Tuning a nanobody against a DksA/TraR zinc finger protein

The starting design is a nanobody that sits against a mostly helical surface of its target, a DksA/TraR C4-type zinc finger domain-containing protein from a marine metagenome. All structures and binding effects here are computed, not measured.

Target sequence: MNETKLASFRAKLEEIRFSIVGEVQEKYKSKKDNLNEPVADIAEDAVQSYDRQLMMGLGEQELRKLRLVEEAITKVDDGQYGVCLECERLIPEERLTVIPFASHCVDCLESIEKKNTGV

Starting nanobody: EVQLVESGGGLVQTGDSLRLSCAASGSLSDVNSMAWFRQAPGKQRELVARVYGSGRTFYADFAKVRFTISRDTAKQTVYLQMSSLRPEDTAVYYCAVKLLLAKYWGQGTQVTVSS

Numbering runs sequentially along each chain, without an antibody scheme. In the nanobody's first binding loop, CDR1, D30 forms a salt bridge with target R67, and N32 hydrogen-bonds to that arginine's backbone. In CDR2, R50, Y52 and F58 gather around target D78, while R56 pairs with target E88. In CDR3, K98 pairs with target E70, and L100 rests on target L66 and R67. Each new design swaps nanobody residues in the parent, the best design so far.

1. Q: How does N32H/Y52A/F58R affect binding? A: Very unfavourably, by prediction. In the parent, N32 bonds to the target's R67 backbone, Y52 lies across target E71, T74 and K75 and bonds to D78, and F58 covers target D78 and Q80. The new design has no reliable pose, so its contacts are unknown. Removing both aromatic rings is a plausible cost, but the histidine may also contribute.

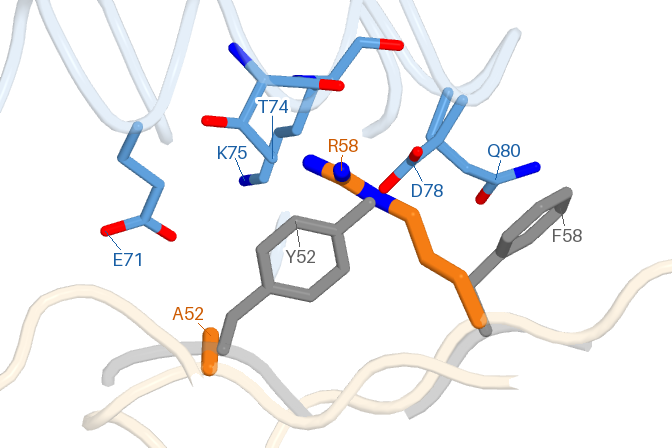
F58R and Y52A overlaid on the parent's pose near target E71, T74, K75, D78 and Q80, with old side chains gray, new ones orange and target residues blue. Throughout, dashed lines are the polar contacts of just the one model drawn; the description keeps to bonds found in a majority of the models.

2. Q: Will R56F/L101K let the nanobody engage the target more strongly? A: No, predicted binding is far weaker. R56 bonds to the target's L85 backbone and pairs with its E88, neither of which a phenylalanine side chain can do. L101 has no consistent contact in the parent, and lysine adds a charge there. The design cannot be placed with confidence, and either swap could be responsible.

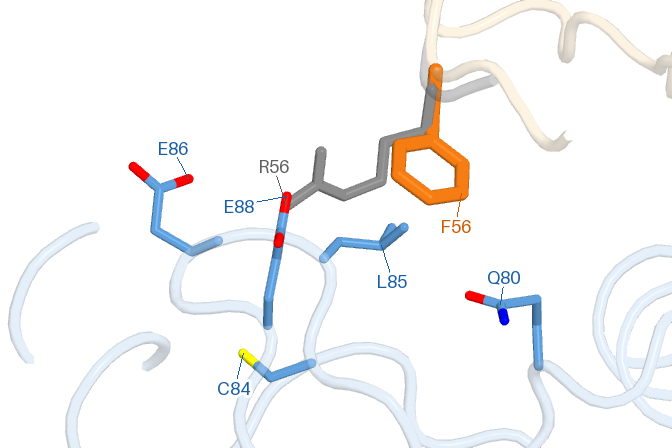
R56F overlaid on the parent's pose near target C84, L85 and E88.

3. Q: Does N32I/S33Y bring stronger binding than the parent's? A: Yes, stronger binding is predicted. I32 trades the backbone hydrogen bond for packing against target R67, E70 and E71, and Y33 rests on target T74, which serine only grazed. The pose shifts, separating Y52 from target E71 and breaking K98's bond to target T74. Even charged and polar residues offer carbon surfaces, which the new side chains probably cover better. This becomes the parent.

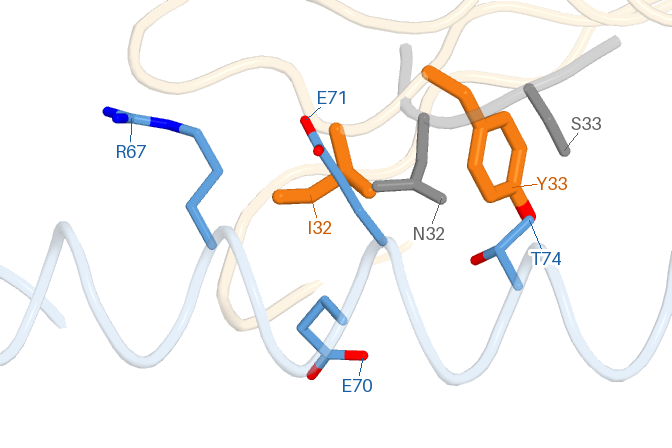
N32I and S33Y beside target R67, E70, E71 and T74.

4. Q: What is the effect of Y52R/A102F? A: Favourable: modelled binding improves. In a shifted pose, R52 stays on target T74 and bonds to Q80, giving up tyrosine's contacts with target K75 and D78. F102 reaches target Y28 and D51, where alanine had no lasting partner. A positive charge near an acidic patch and a newly packed ring could both help. Both swaps carry forward.

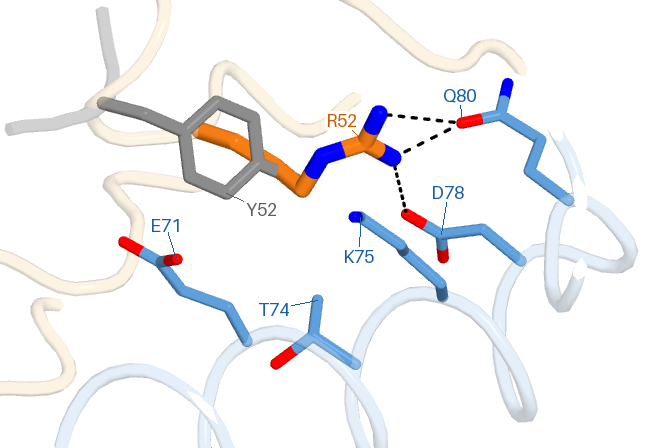
Y52R among target T74, K75, D78 and Q80.

5. Q: Will F58Y/L101F tighten the nanobody's hold? A: No, it is predicted to bind about as strongly. Y58 sits on target D78 as phenylalanine did. F101 keeps leucine's contact with target M55 and spreads over target V21, L54, L58, L63 and L66, while the nanobody's L100 loses target L63. The contacts do not explain why this broader hydrophobic packing brings no gain. The parent stays.

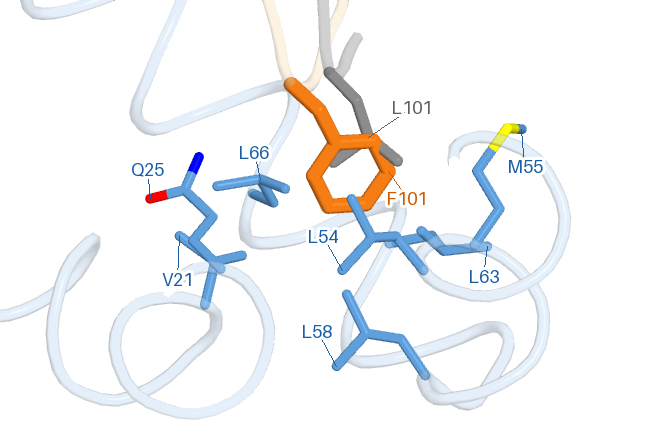
L101F with target V21, L54, M55, L58, L63 and L66.

6. Q: Does I32H/F58V strengthen binding? A: No, computed binding weakens sharply. H32 still touches target E70 and E71 and adds hydrogen bonds to the E70 backbone and T74, while V58 still meets target D78. However, the pose moves, and despite gains elsewhere, CDR3 loses the contacts of L100 with target L63, L101 with target M55 and F102 with target Y28. The new polar bonds may not repay that disturbed packing.

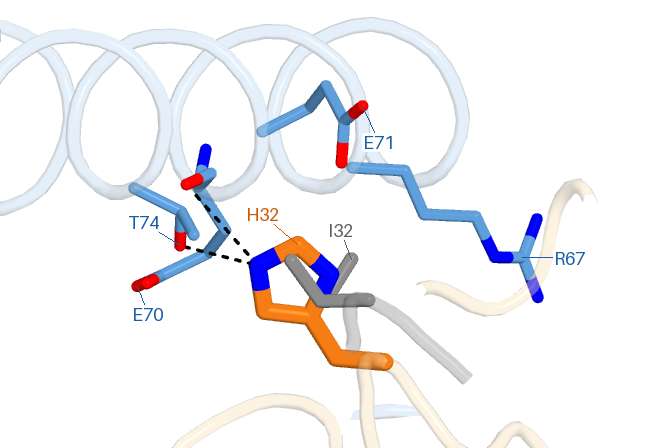
I32H beside target R67, E70, E71 and T74.

7. Q: How does binding respond to I32L/K98H/L101N? A: It is predicted to suffer badly. In the parent, I32 lies against target E70 and E71, K98 pairs with that same E70, and L101 touches target M55. A mostly neutral histidine would be a poor salt-bridge partner, asparagine is polar, and leucine branches differently from isoleucine. With no trustworthy pose, these remain possible explanations.

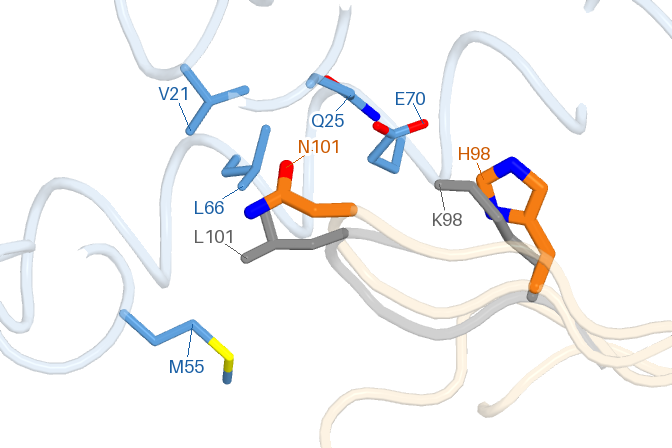
L101N and K98H overlaid on the parent's pose near target V21, M55, L66 and E70.

8. Q: Will I32M/R52Y make the nanobody bind more strongly? A: No, less strongly in the prediction. M32 adds target R67 to isoleucine's contacts with E70 and E71, and Y52 bonds to target D78 instead of Q80. As the pose shifts, R56 loses its salt bridge to target E88, R50 its packing on target D78, and L100 its contact with target L63. The cost may therefore lie beyond the swapped positions.

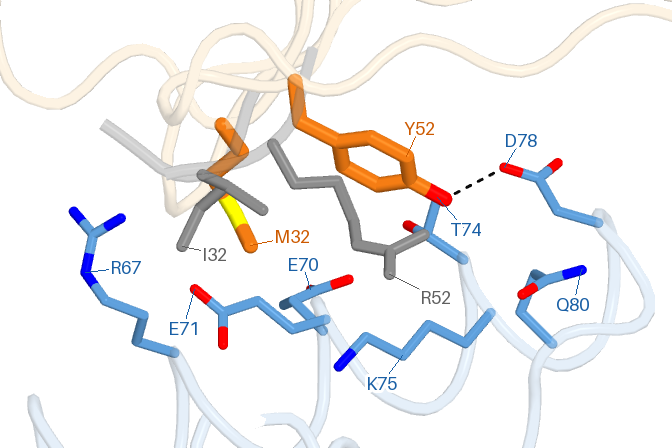
R52Y and I32M with target R67, E70, E71, T74, D78 and Q80.

9. Q: Does Y33R/L100G/Y104F improve on the parent's binding? A: No, much weaker binding is expected. The parent's Y33 covers target T74, its L100 nestles against target L63, L66 and R67, and its Y104 only brushes target Y28 and K32. Glycine removes a hydrophobic side chain and loosens the loop, a likely penalty, although no dependable pose emerges and the swaps cannot be separated.

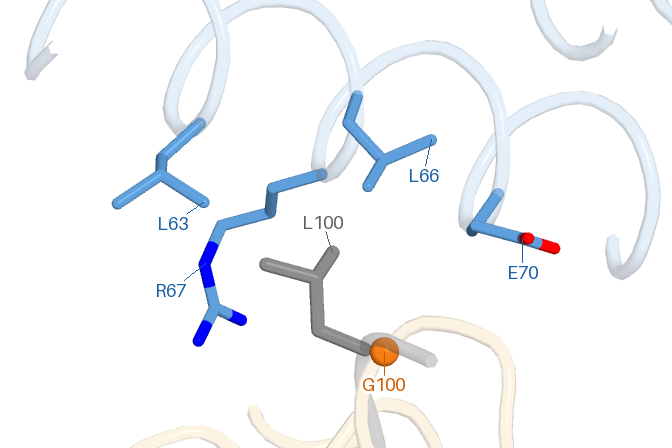
L100G overlaid on the parent's pose near target L63, L66 and R67.

10. Q: What does Y33S/F102V do to binding? A: The predicted effect is unfavourable. The pose shifts, S33 lacks tyrosine's contact with target T74, and V102 scarcely reaches target D51, whereas phenylalanine lay against both it and Y28. Smaller side chains seem to leave useful surface uncovered, though each swap's share is unknown.

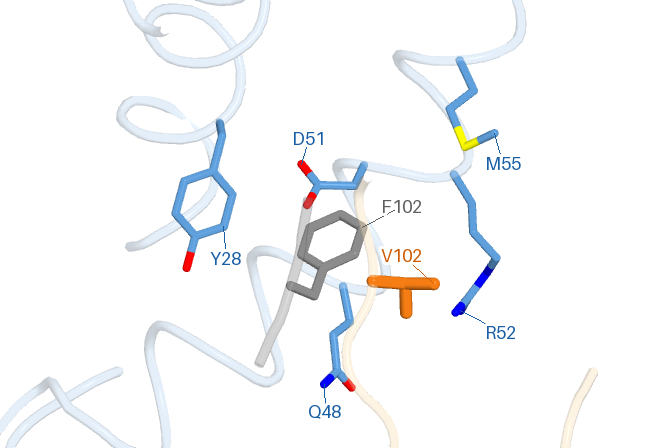
F102V near target Y28, Q48, D51 and M55.

11. Q: Will R50K/R52E give a firmer grip? A: No, the modelled grip is weaker. K50 preserves arginine's packing on target T74 and D78 and its salt bridge. E52 leaves target T74 and Q80 to pair with K75. In the altered pose, R56 loses its bridge to target E88, and L100 moves from target L63 to M55. A negative charge may be unwelcome so near target D78.

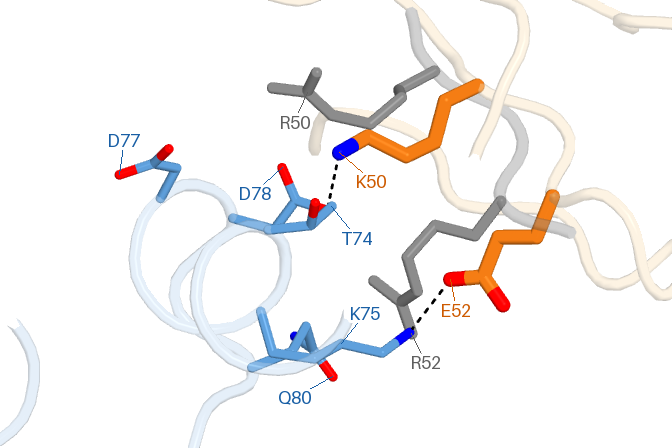
R52E and R50K among target T74, K75, D78 and Q80.

12. Q: Does F58L/L100Q yield stronger binding? A: No, predicted binding falls steeply. Leucine replaces the flat ring over target D78, and glutamine puts a polar amide where L100 met target L63, L66 and R67. No convincing pose is found. Alongside design 9, this suggests that position 100 needs a hydrophobic side chain, though neither design changes it alone.

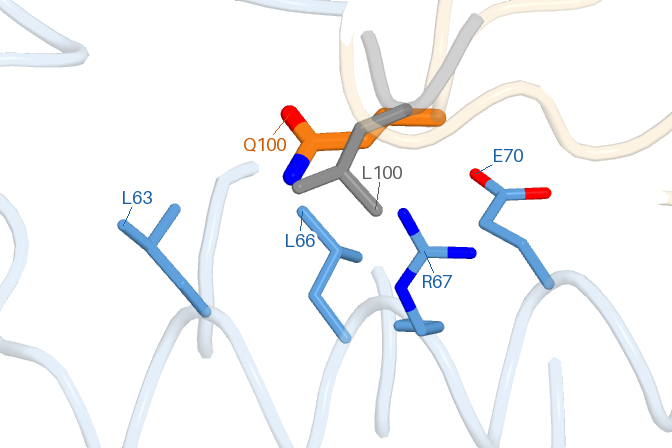
L100Q overlaid on the parent's pose near target L63, L66 and R67.

13. Q: How does G53S/S54D/L99I affect binding? A: Favourably: computed binding improves. None of these positions has a steady contact in the parent. Now S53 hydrogen-bonds to target E71 and D54 leans on target L85, while I99 still has no partner. The pose adjusts, bringing V2's backbone and Y104 to target Q48. L100 trades target L63 for M55, which the nanobody's L101 releases. The gain could come from CDR2's added contacts or from the repositioning. This is the new parent.

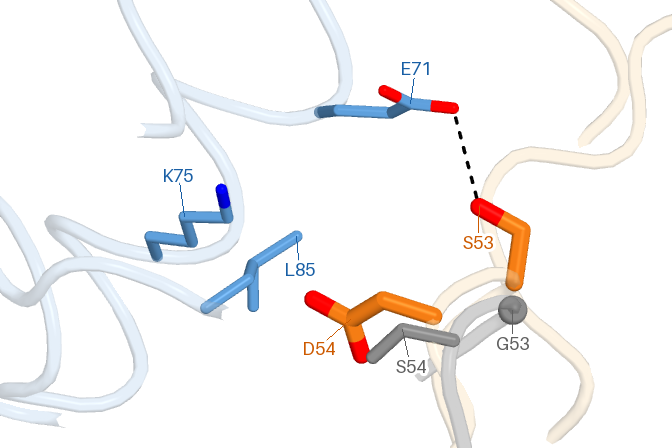
S54D and G53S with target E71, K75 and L85.

14. Q: Will R50K/Y104M help the nanobody engage more strongly? A: No, about as strongly, by prediction. K50 keeps the salt bridge to target D78 but leaves T74. M104 only skims target Q48 and lacks tyrosine's bond to target D51, and V2's backbone bond to Q48 disappears as the pose shifts. These lost contacts appear dispensable. The parent stays.

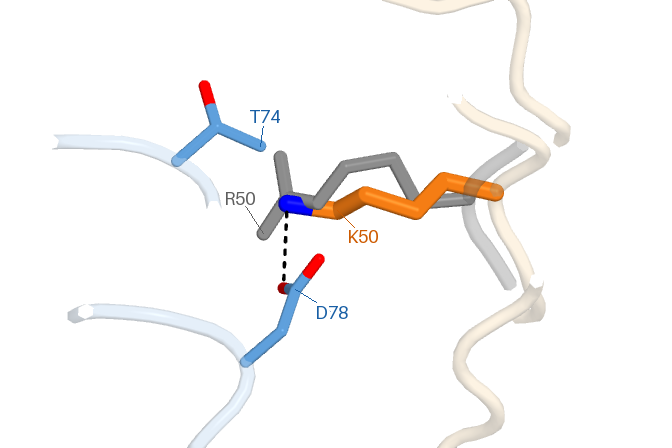
R50K beside target T74 and D78.

15. Q: Does R56K/F102I bind more tightly than the parent? A: No, predicted binding roughly matches it. K56 retains the bridge to target E88 and touches L85 instead of bonding to its backbone. I102 keeps target D51 and M55 and exchanges Y28 for Q48. L101 regains target M55, while V2 and Y104 lose target Q48, and Y104 also target D51. Conserving charge at 56 and hydrophobic bulk at 102 may be enough. Neither swap is kept.

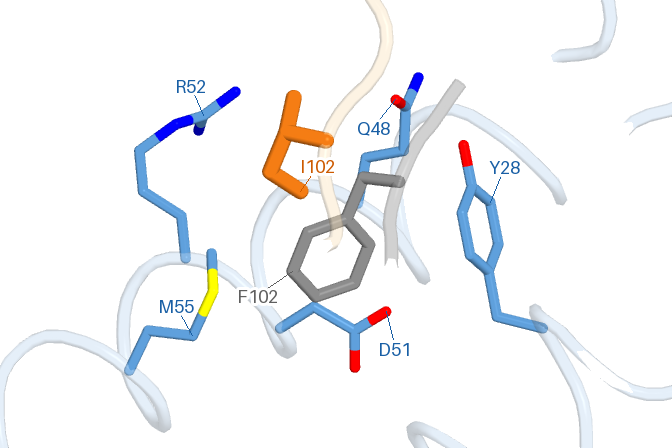
F102I near target Y28, Q48, D51 and M55.

16. Q: What effect does I32T/R52Y have? A: Unfavourable: binding is expected to suffer. T32 keeps target E70 and E71 but loses R67. Y52 hydrogen-bonds to target D78, where arginine made a salt bridge and also bonded to Q80. The shifted pose puts D54 near both the target's attractive K75 and its repulsive E71, and breaks T57's backbone bond to target Q80. As in design 8, replacing I32 and R52 together seems to unsettle their neighbours.

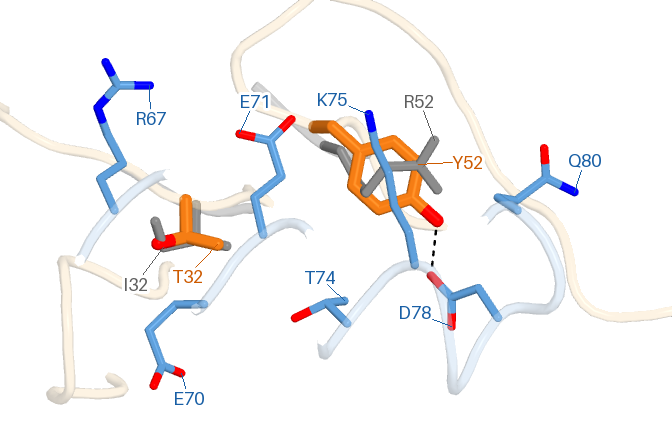
R52Y and I32T with target R67, E70, E71, K75, D78 and Q80.

The best design overall is design 13, which carries N32I/S33Y/Y52R/G53S/S54D/L99I/A102F. It has a confidently modelled interface and is predicted to bind far better than the start.

Final nanobody: EVQLVESGGGLVQTGDSLRLSCAASGSLSDVIYMAWFRQAPGKQRELVARVRSDGRTFYADFAKVRFTISRDTAKQTVYLQMSSLRPEDTAVYYCAVKILLFKYWGQGTQVTVSS

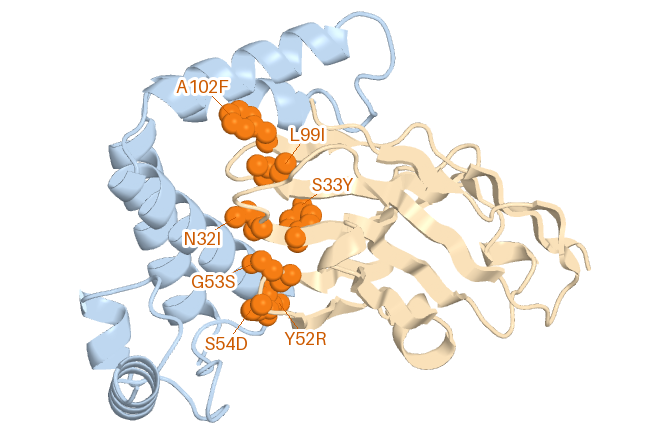
The final complex, with the target pale blue, the nanobody pale orange and side chains that differ from the start as orange spheres.

Against this target, the predictions favour positive charges facing its acidic residues: R50 and R52 at target D78, R56 at target E88, and K98 at target E70. Lysine appears tolerable at 50 or 56, where it preserves the salt bridge.

They also favour hydrophobic and aromatic packing along the helices: I32 across target R67, E70 and E71, Y33 on target T74, and an aromatic ring at 58 over target D78. In CDR3, bulky nonpolar side chains at 100 to 102 cover the patch around target Y28, M55 and L66. Small polar residues at nanobody positions 53 and 54 accompany a further predicted gain. Because the swaps come in groups, each single-position preference is an inference.

The predictions argue against shrinking these packing residues, making 100 or 101 polar, putting histidine at 32 or an acid at 52, and removing the positive charge at 56 or 98. Extra contacts alone do not ensure better predicted binding, so judge each swap by what happens across the whole interface.